Student: What is the target, and where does the binder sit?

Tutor: It is the flagellar assembly factor FliW from Clostridium, possibly just one domain. The binder, an 88-residue minibinder, covers a broad site of strands, loops and short helices. All structures and outcomes here are computed, not measured, with outcomes reflecting how a structure prediction model rates each variant's interface.

Student: The target sequence is: MELISPIHGKIQYKKEEVITFKKGIPGCEEYKTYVIKEIEESPFKILQSVQNNELAFIIISPFYVIEDYEIKLSGEIIKNIKIENQKDVMIYSIVNVSSKVENITTNLRAPLVLNIKEKFGEQLIVDKDVYKIKHPLM

The starting binder is: RKKMLEFLKRALRKKGKIKLKLEPVDDKGSVIVKLAKMEEKEIEEKKLQKMAEKVLEQLLDFAKKMPLWEPDIGDNNEPRYKPKYYDN

Predicted structure:
């Protein structure tokens, strides 16, 4: 499988690598299927839509930003993304890139929760004031 | 710039060693997800500085290429993402 990203050029992926967000990501709900591209020697990764080559998000583990970060997963979310084992869970937050370093932020309010075994994901809202939509990386 | 490089160095030392734990919090299947373990690598400071500088330059380059989608606050103060419209 192959797509051309304006950000990375040609990206190759296997169908089994595709992660499905059944509810989509708020604001772009029509795009439900993504792949994660690793960036060599970087804490950042790229969540690339396979339905729209112009849609991609930079993501990072929120635990690199706040070590005591924690989120509640409802039983419904666990069922919807079919989490069976804690080793299959990954958490990412979307990075809001900017040409000015001081303006680079990450969304700690609405993390992405992934089941890397079953390949499902969901964005959820964390009800904690300390977790901001535009949390500075620095 | 200096503060961002220090963040990147800390993140680079920690990459690939995050383990999570899920702790039950009610009888309806809800759990709390939090960090169980995060190990740090020993990386020579000179090499780590060089890696962090490369990551920062890549991140700034992404900013030039990714103006099409940006975060927004919806009517209900809920995060969402929207296409970025260019002025003509």
């Amino acid at each position: 499988m192959e797509l051309i990203s304006p950000i990375h050029g040609k990206i190759q992926y296997k169908k089994e690598e595709v992660i499905t967000f059944k509810k989509g990501i708020p604001g772009c709900e029509e795009y439900k299927t993504y792949v994660i591209k690793e960036i060599e020697e970087s804490p950042f990764k790229i969540l690339q839509s396979v339905q729209n080559n112009e849609l991609a998000f930079i993501i990072i583990s929120p635990f690199y930003v706040i070590e005591d970060y924690e989120i509640k997963l409802s039983g419904e979310i666990i069922k919807n993304i079919k989490i069976e084992n804690q080793k299959d869970v990954m958490i990412y937050s979307i990075v809001n890139v900017s040409s000015k370093v001081e303006n680079i932020t990450t969304n700690l309010r609405a993390p992405l929760v992934l089941n890397i075994k079953e390949k499902f994901g969901e964005q959820l809202i964390v009800d904690k004031d300390v977790y901001k939509i535009k949390h500075p990386l620095m | 710039r200096k503060k961002m490089l220090e963040f990147l160095k800390r993140a680079l030392r920690k990459k690939g060693k995050i383990k999570l734990k899920l702790e039950p919090v009610d009888d309806k299947g809800s759990v709390i997800v939090k960090l169980a373990k995060m190990e740090e690598k020993e990386i020579e400071e000179k090499k780590l500085q060089k890696m962090a500088e490369k990551v920062l330059e890549q991140l700034l380059d992404f900013a030039k290429k990714m103006p099409l989608w940006e975060p927004d606050i919806g009517d209900n103060n809920e995060p969402r993402y929207k296409p970025k419209y260019y002025d003509n």

Trial 1 makes L12Y and V55Q, in the binder's first and second helices. Both old residues touch target Ser42 and Pro43, and the valine also reaches Phe44. What happens?

Tutor: Predicted binding is weaker, so the start remains the running best. Both new side chains turn to target Glu41, and neither holds Pro43 or Phe44. Losing that nonpolar packing probably outweighs the glutamine's new hydrogen bond.

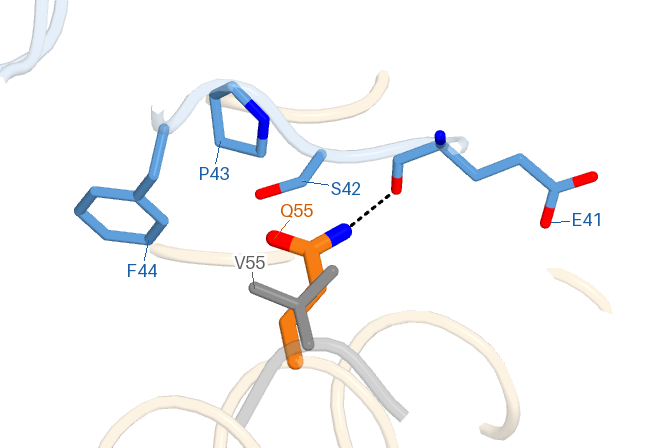
V55Q beside target Glu41, Ser42, Pro43 and Phe44, with the old side chain gray, the new one orange and target residues blue. These views use one predicted model apiece and draw its polar contacts as dashes; the description keeps to bonds found in a majority of the models.

Student: Trial 2 pairs G16N, in a loop grazing target Tyr64, with L35A, where the second strand meets target Phe63 and Glu67.

Tutor: It scores about level, and only improvements are carried forward. The alanine still touches Phe63, suggesting that a large side chain is unnecessary there.

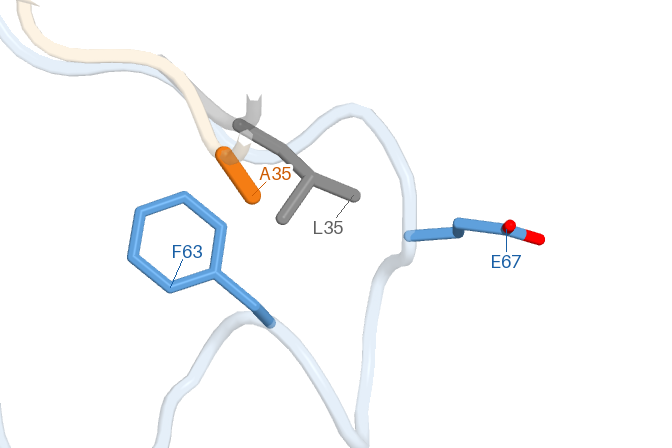
L35A with target Phe63 and Glu67.

Student: Trial 3 makes K15Q, S30N, I32F and L68H. The loop lysine touches target Ser42, the loop serine skims Lys72 to Gly75, and the two strand residues meet Glu70 and Lys72, and Glu54, respectively.

Tutor: Predicted binding is essentially unchanged. Glutamine and asparagine hydrogen-bond to the target backbone, phenylalanine keeps the same partners, and histidine shifts to target Val97. These positions seem tolerant.

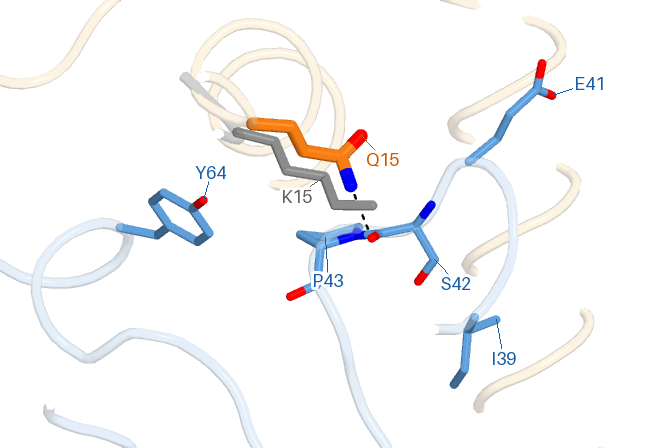
K15Q near target Ser42, Pro43 and Tyr64.

Student: Trial 4 combines the loop changes G16V and S30Q with the strand changes L22T and V33Q. Binder Leu22 lies against target Gln86 and Val89, and binder Val33 against Ile71, Leu73 and Ile91.

Tutor: It scores below the running best. Backbone hydrogen bonds survive, but threonine loses Val89 and the glutamine at 33 no longer packs against Ile71. Polar groups probably suit this greasy patch poorly.

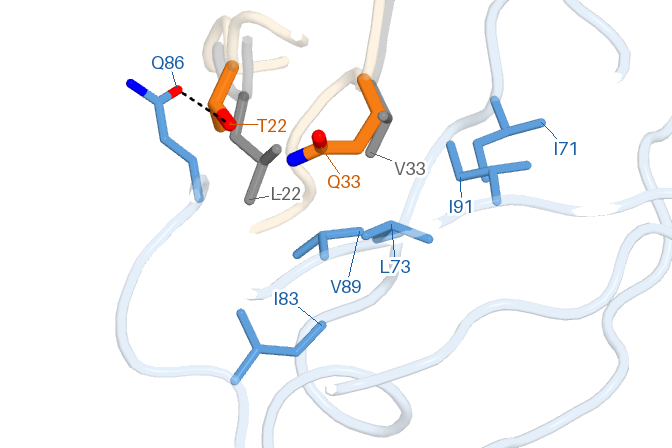
V33Q and L22T among target Ile71, Leu73, Gln86, Val89 and Ile91.

Student: Trial 5 makes M38K, at a loop methionine touching target Phe63 and Tyr64, and V55T, at the helix valine over Ser42 to Phe44.

Tutor: This one is more likely to bind, by the model, and becomes the running best. The lysine forms a salt bridge with target Glu67, while threonine, shaped like valine, retains Pro43 and Phe44. The charge pairing is a plausible cause, though neither change appears alone.

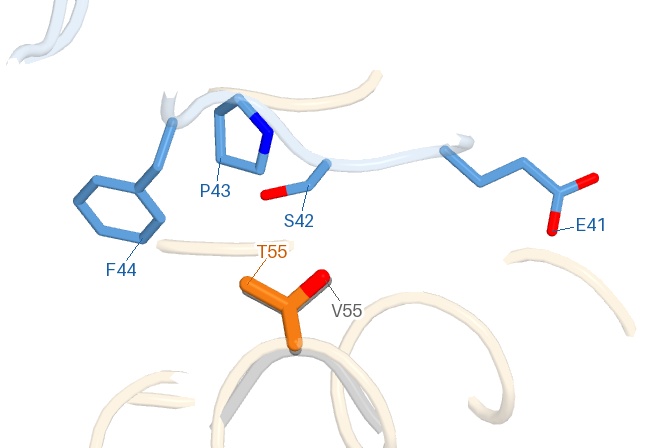
V55T with target Ser42, Pro43 and Phe44.

Student: Trial 6 enlarges two helix residues with F7W and A63Y. The phenylalanine contacts target Ile60, Val65 and Leu137, and the alanine contacts Val97 and Ser98.

Tutor: The modelled interface deteriorates. Tryptophan adds target Tyr64 and Met138, and tyrosine adds Ser99, so their contacts don't explain it. The bulk may displace neighbours, since binder Thr55 loses target Pro43.

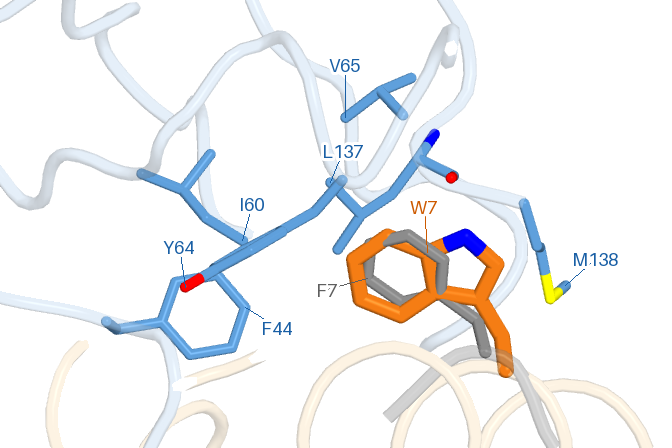
F7W among target Ile60, Tyr64, Val65, Leu137 and Met138.

Student: Trial 7 makes A11M, K14I and Q58L in the helices, and I32L in the second strand. The alanine sits against target Pro43 and Tyr64, the lysine pairs with Glu67, and the glutamine grazes Ile39.

Tutor: Predicted binding is far weaker. Isoleucine cannot form the salt bridge, and binder Phe7 loses target Ile60. Methionine keeps alanine's partners but may wedge the first helix away.

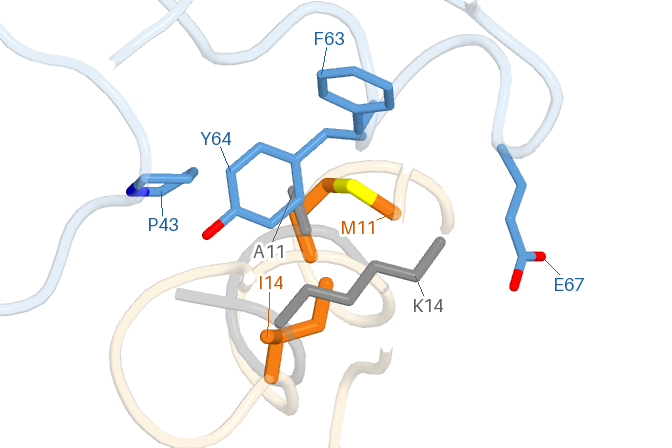
A11M and K14I by target Pro43, Tyr64 and Glu67.

Student: Trial 8 has two strand changes: V33W, over target Ile71, Leu73 and Ile91, and P79D, over Ala110, Ile125 and Ile133.

Tutor: The pair is expected to hurt. Tryptophan reaches Gln86 and Val89, apparently crowding binder Leu22 out. Aspartate hydrogen-bonds to target Asn107 but gives up both isoleucines, which a charged group suits badly.

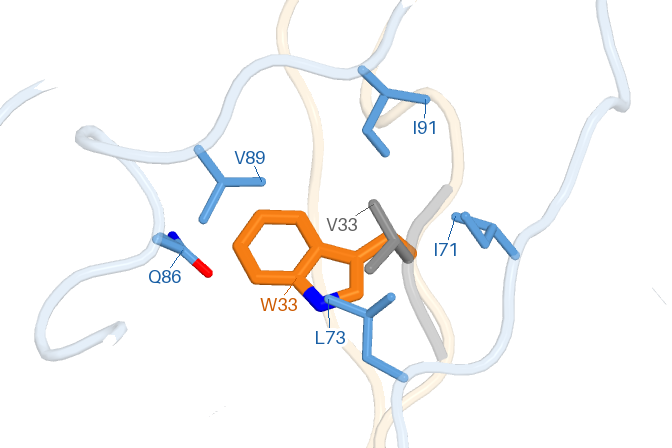
V33W with target Ile71, Leu73, Gln86, Val89 and Ile91.

Student: Trial 9 makes M4W and F7M, where the first helix shares target Leu137, plus L20V, in a strand against Phe63 and Val89, and P67H, in a loop against Ile7 and Glu54.

Tutor: It scores far below the running best. Tryptophan adds target Phe44 and valine keeps its partners, but methionine loses Ile60 and Val65, and histidine finds no lasting contact. The missing aromatic ring may leave a hydrophobic hollow unfilled.

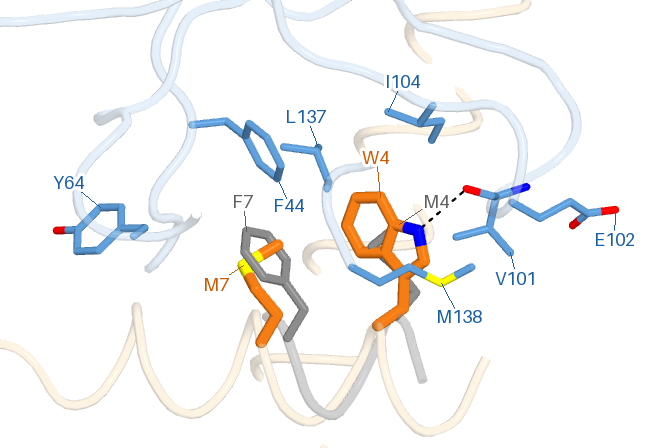
M4W and F7M near target Phe44, Val101, Ile104 and Leu137.

Student: Trial 10 makes I18F and K28E in loops, L22E in a strand and L60N in a helix. In that order, the old residues touch target Phe63 and Tyr64, Gly75 faintly, Gln86 and Val89, and Ser99 and Val101.

Tutor: The modelled interface deteriorates sharply. Glutamate 22 loses Val89, asparagine hardly reaches its partners, and binder Leu20 and Val33 shed packing too. A charge beside this hydrophobic cluster is one suspect, and the bulkier phenylalanine another.

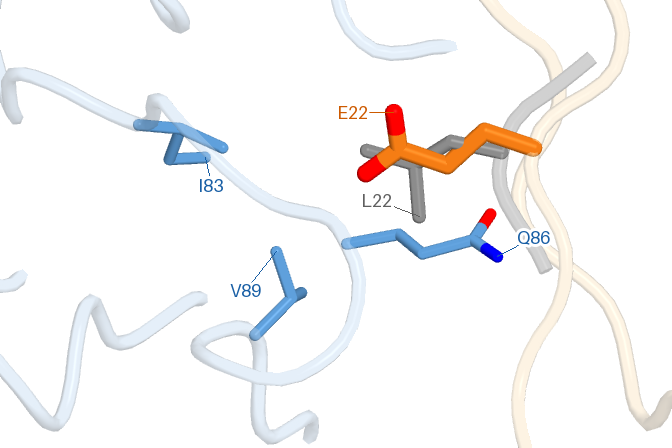
L22E with target Ile83, Gln86 and Val89.

Student: Trial 11 makes K15I, whose lysine now hydrogen-bonds to the backbone of target Ile39 and Ser42, plus W69Y, D72V and I73L in the third strand. The tryptophan touches target Cys28 and Leu55, the aspartate nothing steadily, and the isoleucine Ile133.

Tutor: Predicted binding stays about the same. Isoleucine 15 trades those hydrogen bonds for packing on Ser42 and Pro43, so they look dispensable. The conservative changes at 69 and 73 keep their partners.

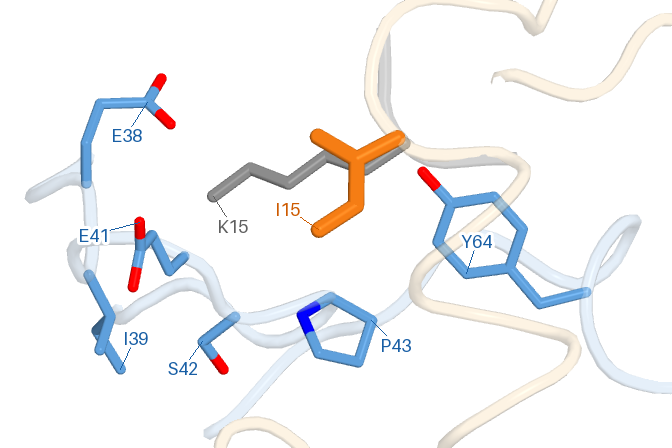
K15I near target Ile39, Ser42 and Pro43.

Student: Trial 12 makes K15D at that same lysine, G29P in a loop skimming target Gly75, and T55N and K65L in the second helix. The threonine rests on target Pro43 and Phe44, and Lys65 on target Ile7.

Tutor: It is less likely to bind, by the model. Aspartate turns to target Tyr64, and leucine only brushes Ile7. Asparagine, like the earlier glutamine, swaps Pro43 and Phe44 for hydrogen bonding, suggesting that position 55 needs a compact, branched side chain.

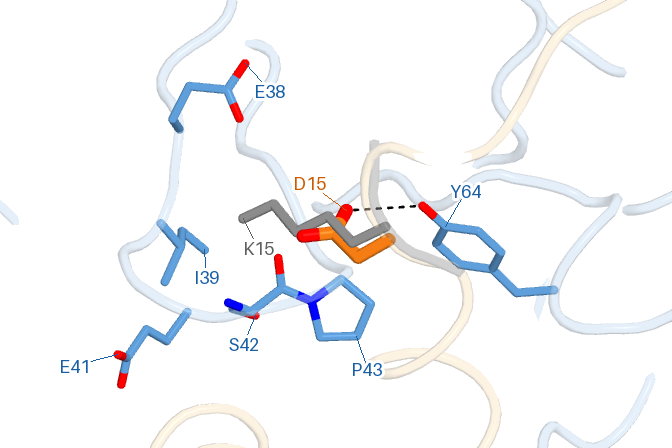
K15D near target Glu41, Ser42 and Tyr64.

Student: Trial 13 makes A11V and L12M, both over target Pro43, and K65I, against Ile7. It adds V31Y, where the second strand meets target Leu73 and Ile78.

Tutor: Predicted binding is much weaker. Tyrosine keeps the backbone pairing but loses side-chain packing on Leu73, and methionine scarcely reaches Pro43. Position 11 has also grown again, possibly into too tight a space.

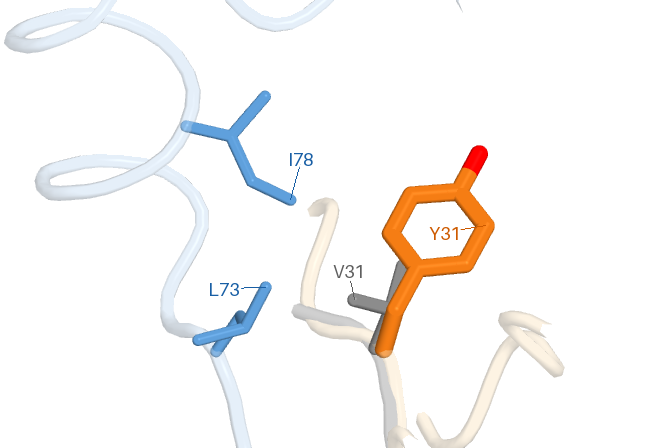
V31Y with target Leu73 and Ile78.

Student: Trial 14 repeats I18F, in the loop against target Phe63 and Tyr64, with P71L, where the third strand touches Asn96.

Tutor: The pair is expected to hurt greatly. Phenylalanine adds target Ser61, and leucine adds Ile133 and Lys134, so those contacts offer no explanation. Both designs with I18F fare very badly, hinting at crowding, but the proline may also shape its strand.

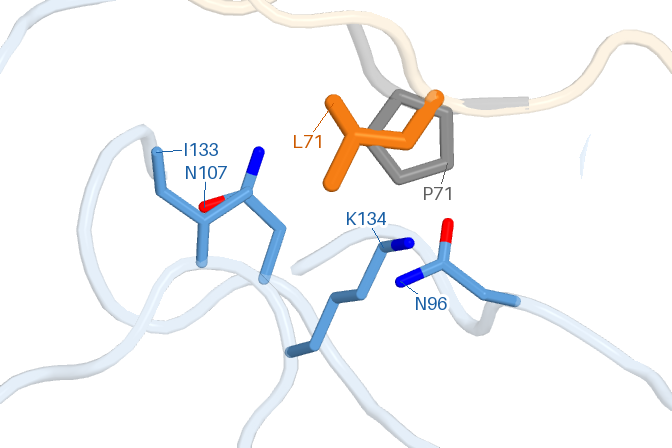
P71L beside target Asn96, Ile133 and Lys134.

Student: Trial 15 makes K14R, S30N, F62Y and M66E. The lysine pairs with target Glu67, and the serine skims Gly75. The second helix's phenylalanine touches Ile39 and Ile58, and the loop methionine touches Ile7, Ala56 and Ile58.

Tutor: It scores on a par with the running best. Arginine trades the salt bridge for a hydrogen bond to target Phe63's backbone. Tyrosine reaches Ile7, His8 and Val97, while glutamate makes no stable contact. Gains and losses may cancel.

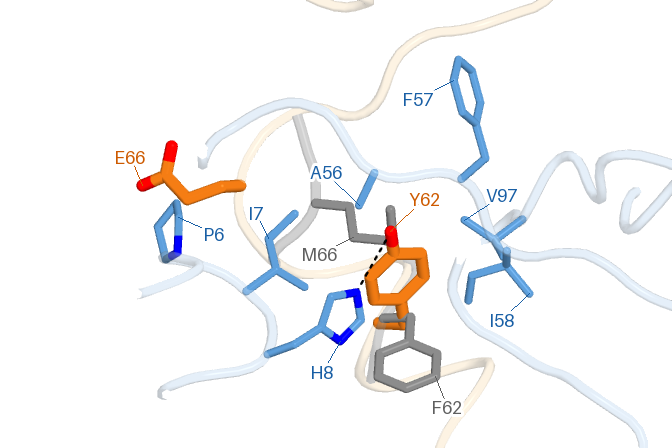
F62Y and M66E near target Ile7, His8, Ala56, Ile58 and Val97.

Student: Trial 16 makes K28R and L56D, which only graze target Gly75 and Val101 respectively. It adds L35Y, in the strand against Phe63, and P67K, in the loop against Ile7 and Glu54.

Tutor: The modelled interface deteriorates. Tyrosine gains no partners, lysine 67 loses Ile7, and binder Lys14 parts from target Glu67. Losing the rigid proline or adding bulk at 35 could be responsible.

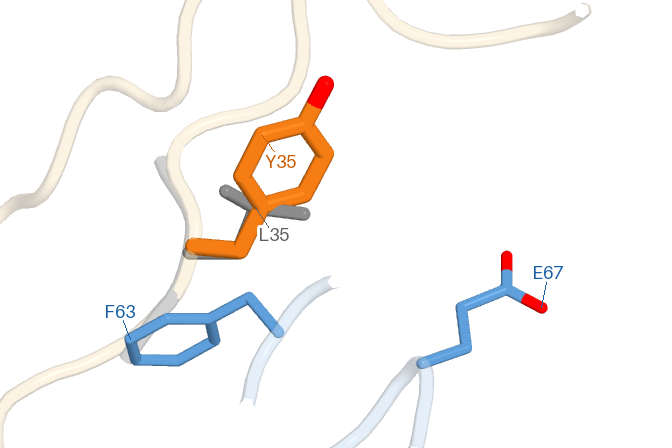
L35Y with target Phe63 and Glu67.

Student: Trial 17 makes A11L in the first helix and V31I, L35R and P71N in strands. In order, the old residues touch target Pro43 and Tyr64, Leu73 and Ile78, Phe63, and Asn96.

Tutor: It is far less likely to bind, by the model. Each position keeps its partners, but binder Met4 loses target Leu137, and binder Phe7 loses Ile60 and Val65. That fits a larger residue 11 shifting the first helix, though the proline's loss may contribute.

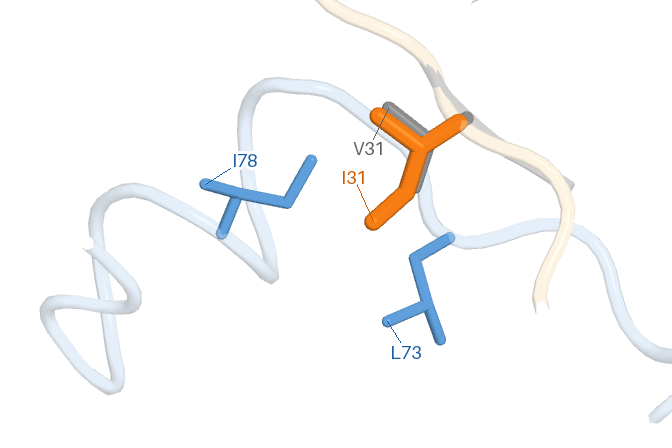
V31I with target Leu73 and Ile78.

Student: Trial 18 makes F62Y, against target Ile39 and Ile58, plus P79I, K84V and Y85G in the fourth strand. The proline touches target Ala110, Ile125 and Ile133, while the other two have no steady partners.

Tutor: Predicted binding is stronger, making this the running best. Tyrosine packs against target Ile7, Ile58 and Val97 and hydrogen-bonds to Ala56's backbone. Isoleucine keeps proline's partners, adds Arg109 and forms a backbone hydrogen bond with Gln123, perhaps using the amide hydrogen that proline lacks. No single change can be credited.

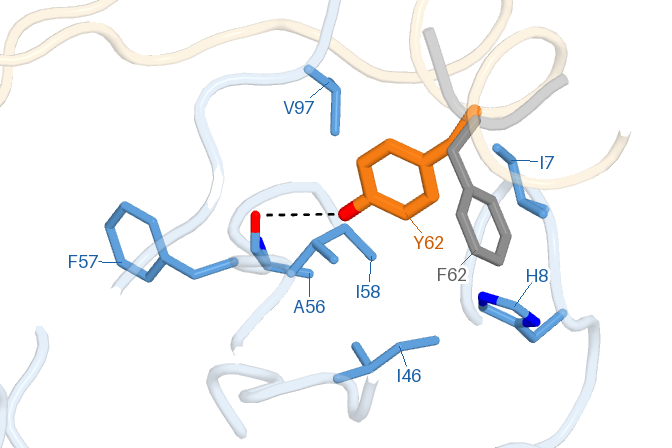
F62Y among target Ile7, Ala56, Ile58 and Val97.

Student: Trial 19 makes K15Y, in the loop by target Ser42, and L59Y, A63R and K65I in the second helix. The leucine touches target Phe44, Val97 and Ile104, the alanine Val97 to Ser99, and Lys65 touches target Ile7.

Tutor: It scores below the running best. Tyrosine 59 adds Ile58 and a hydrogen bond to Ser98's backbone, yet binder Leu60 loses target Ser99. Larger residues may push this helix off the surface.

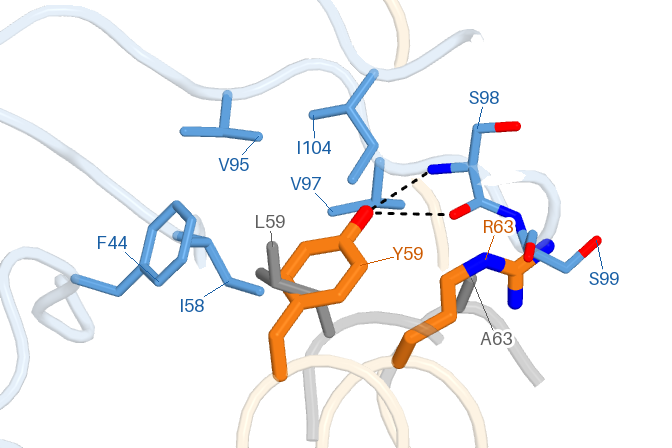
L59Y and A63R by target Phe44, Val97, Ser98, Ser99 and Ile104.

Student: Which design is best overall?

Tutor: The one from trial 18, carrying M38K, V55T, F62Y, P79I, K84V and Y85G. It scores above the start, and its predicted interface is confident.

Its sequence is: RKKMLEFLKRALRKKGKIKLKLEPVDDKGSVIVKLAKKEEKEIEEKKLQKMAEKTLEQLLDYAKKMPLWEPDIGDNNEIRYKPVGYDN

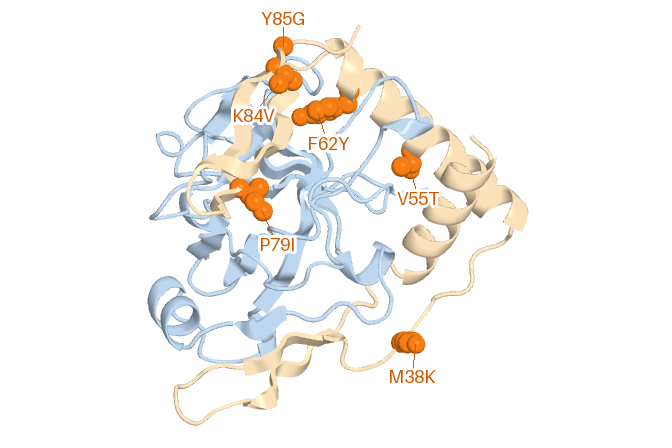
The final complex, with the target pale blue, the binder pale orange and side chains that differ from the start as orange spheres.

Student: What does this target want from a binder?

Tutor: Changes came in groups, so these are inferences. The predictions favor snug nonpolar packing: binder Met4 and Phe7 around target Leu137, a small Ala11 against Pro43 and Tyr64, and Ile18 against Phe63. They favor aliphatic side chains at binder positions 20, 22, 31 and 33, where strands cover target Leu73, Val89 and Ile91 and pair with its backbone.

They also favor binder Lys38 near target Glu67, a compact Thr55 on Phe44, Leu59 and Ala63 by Val97, Tyr62 by Ile58, and Ile79 on Ile125 and Ile133, with the prolines at 67 and 71 kept. They disfavor added bulk at binder positions 7, 11, 18, 31 and 63, amides at 55, and polar or charged side chains at 22, 33 and 79. Extra contacts alone often fail to improve predicted binding.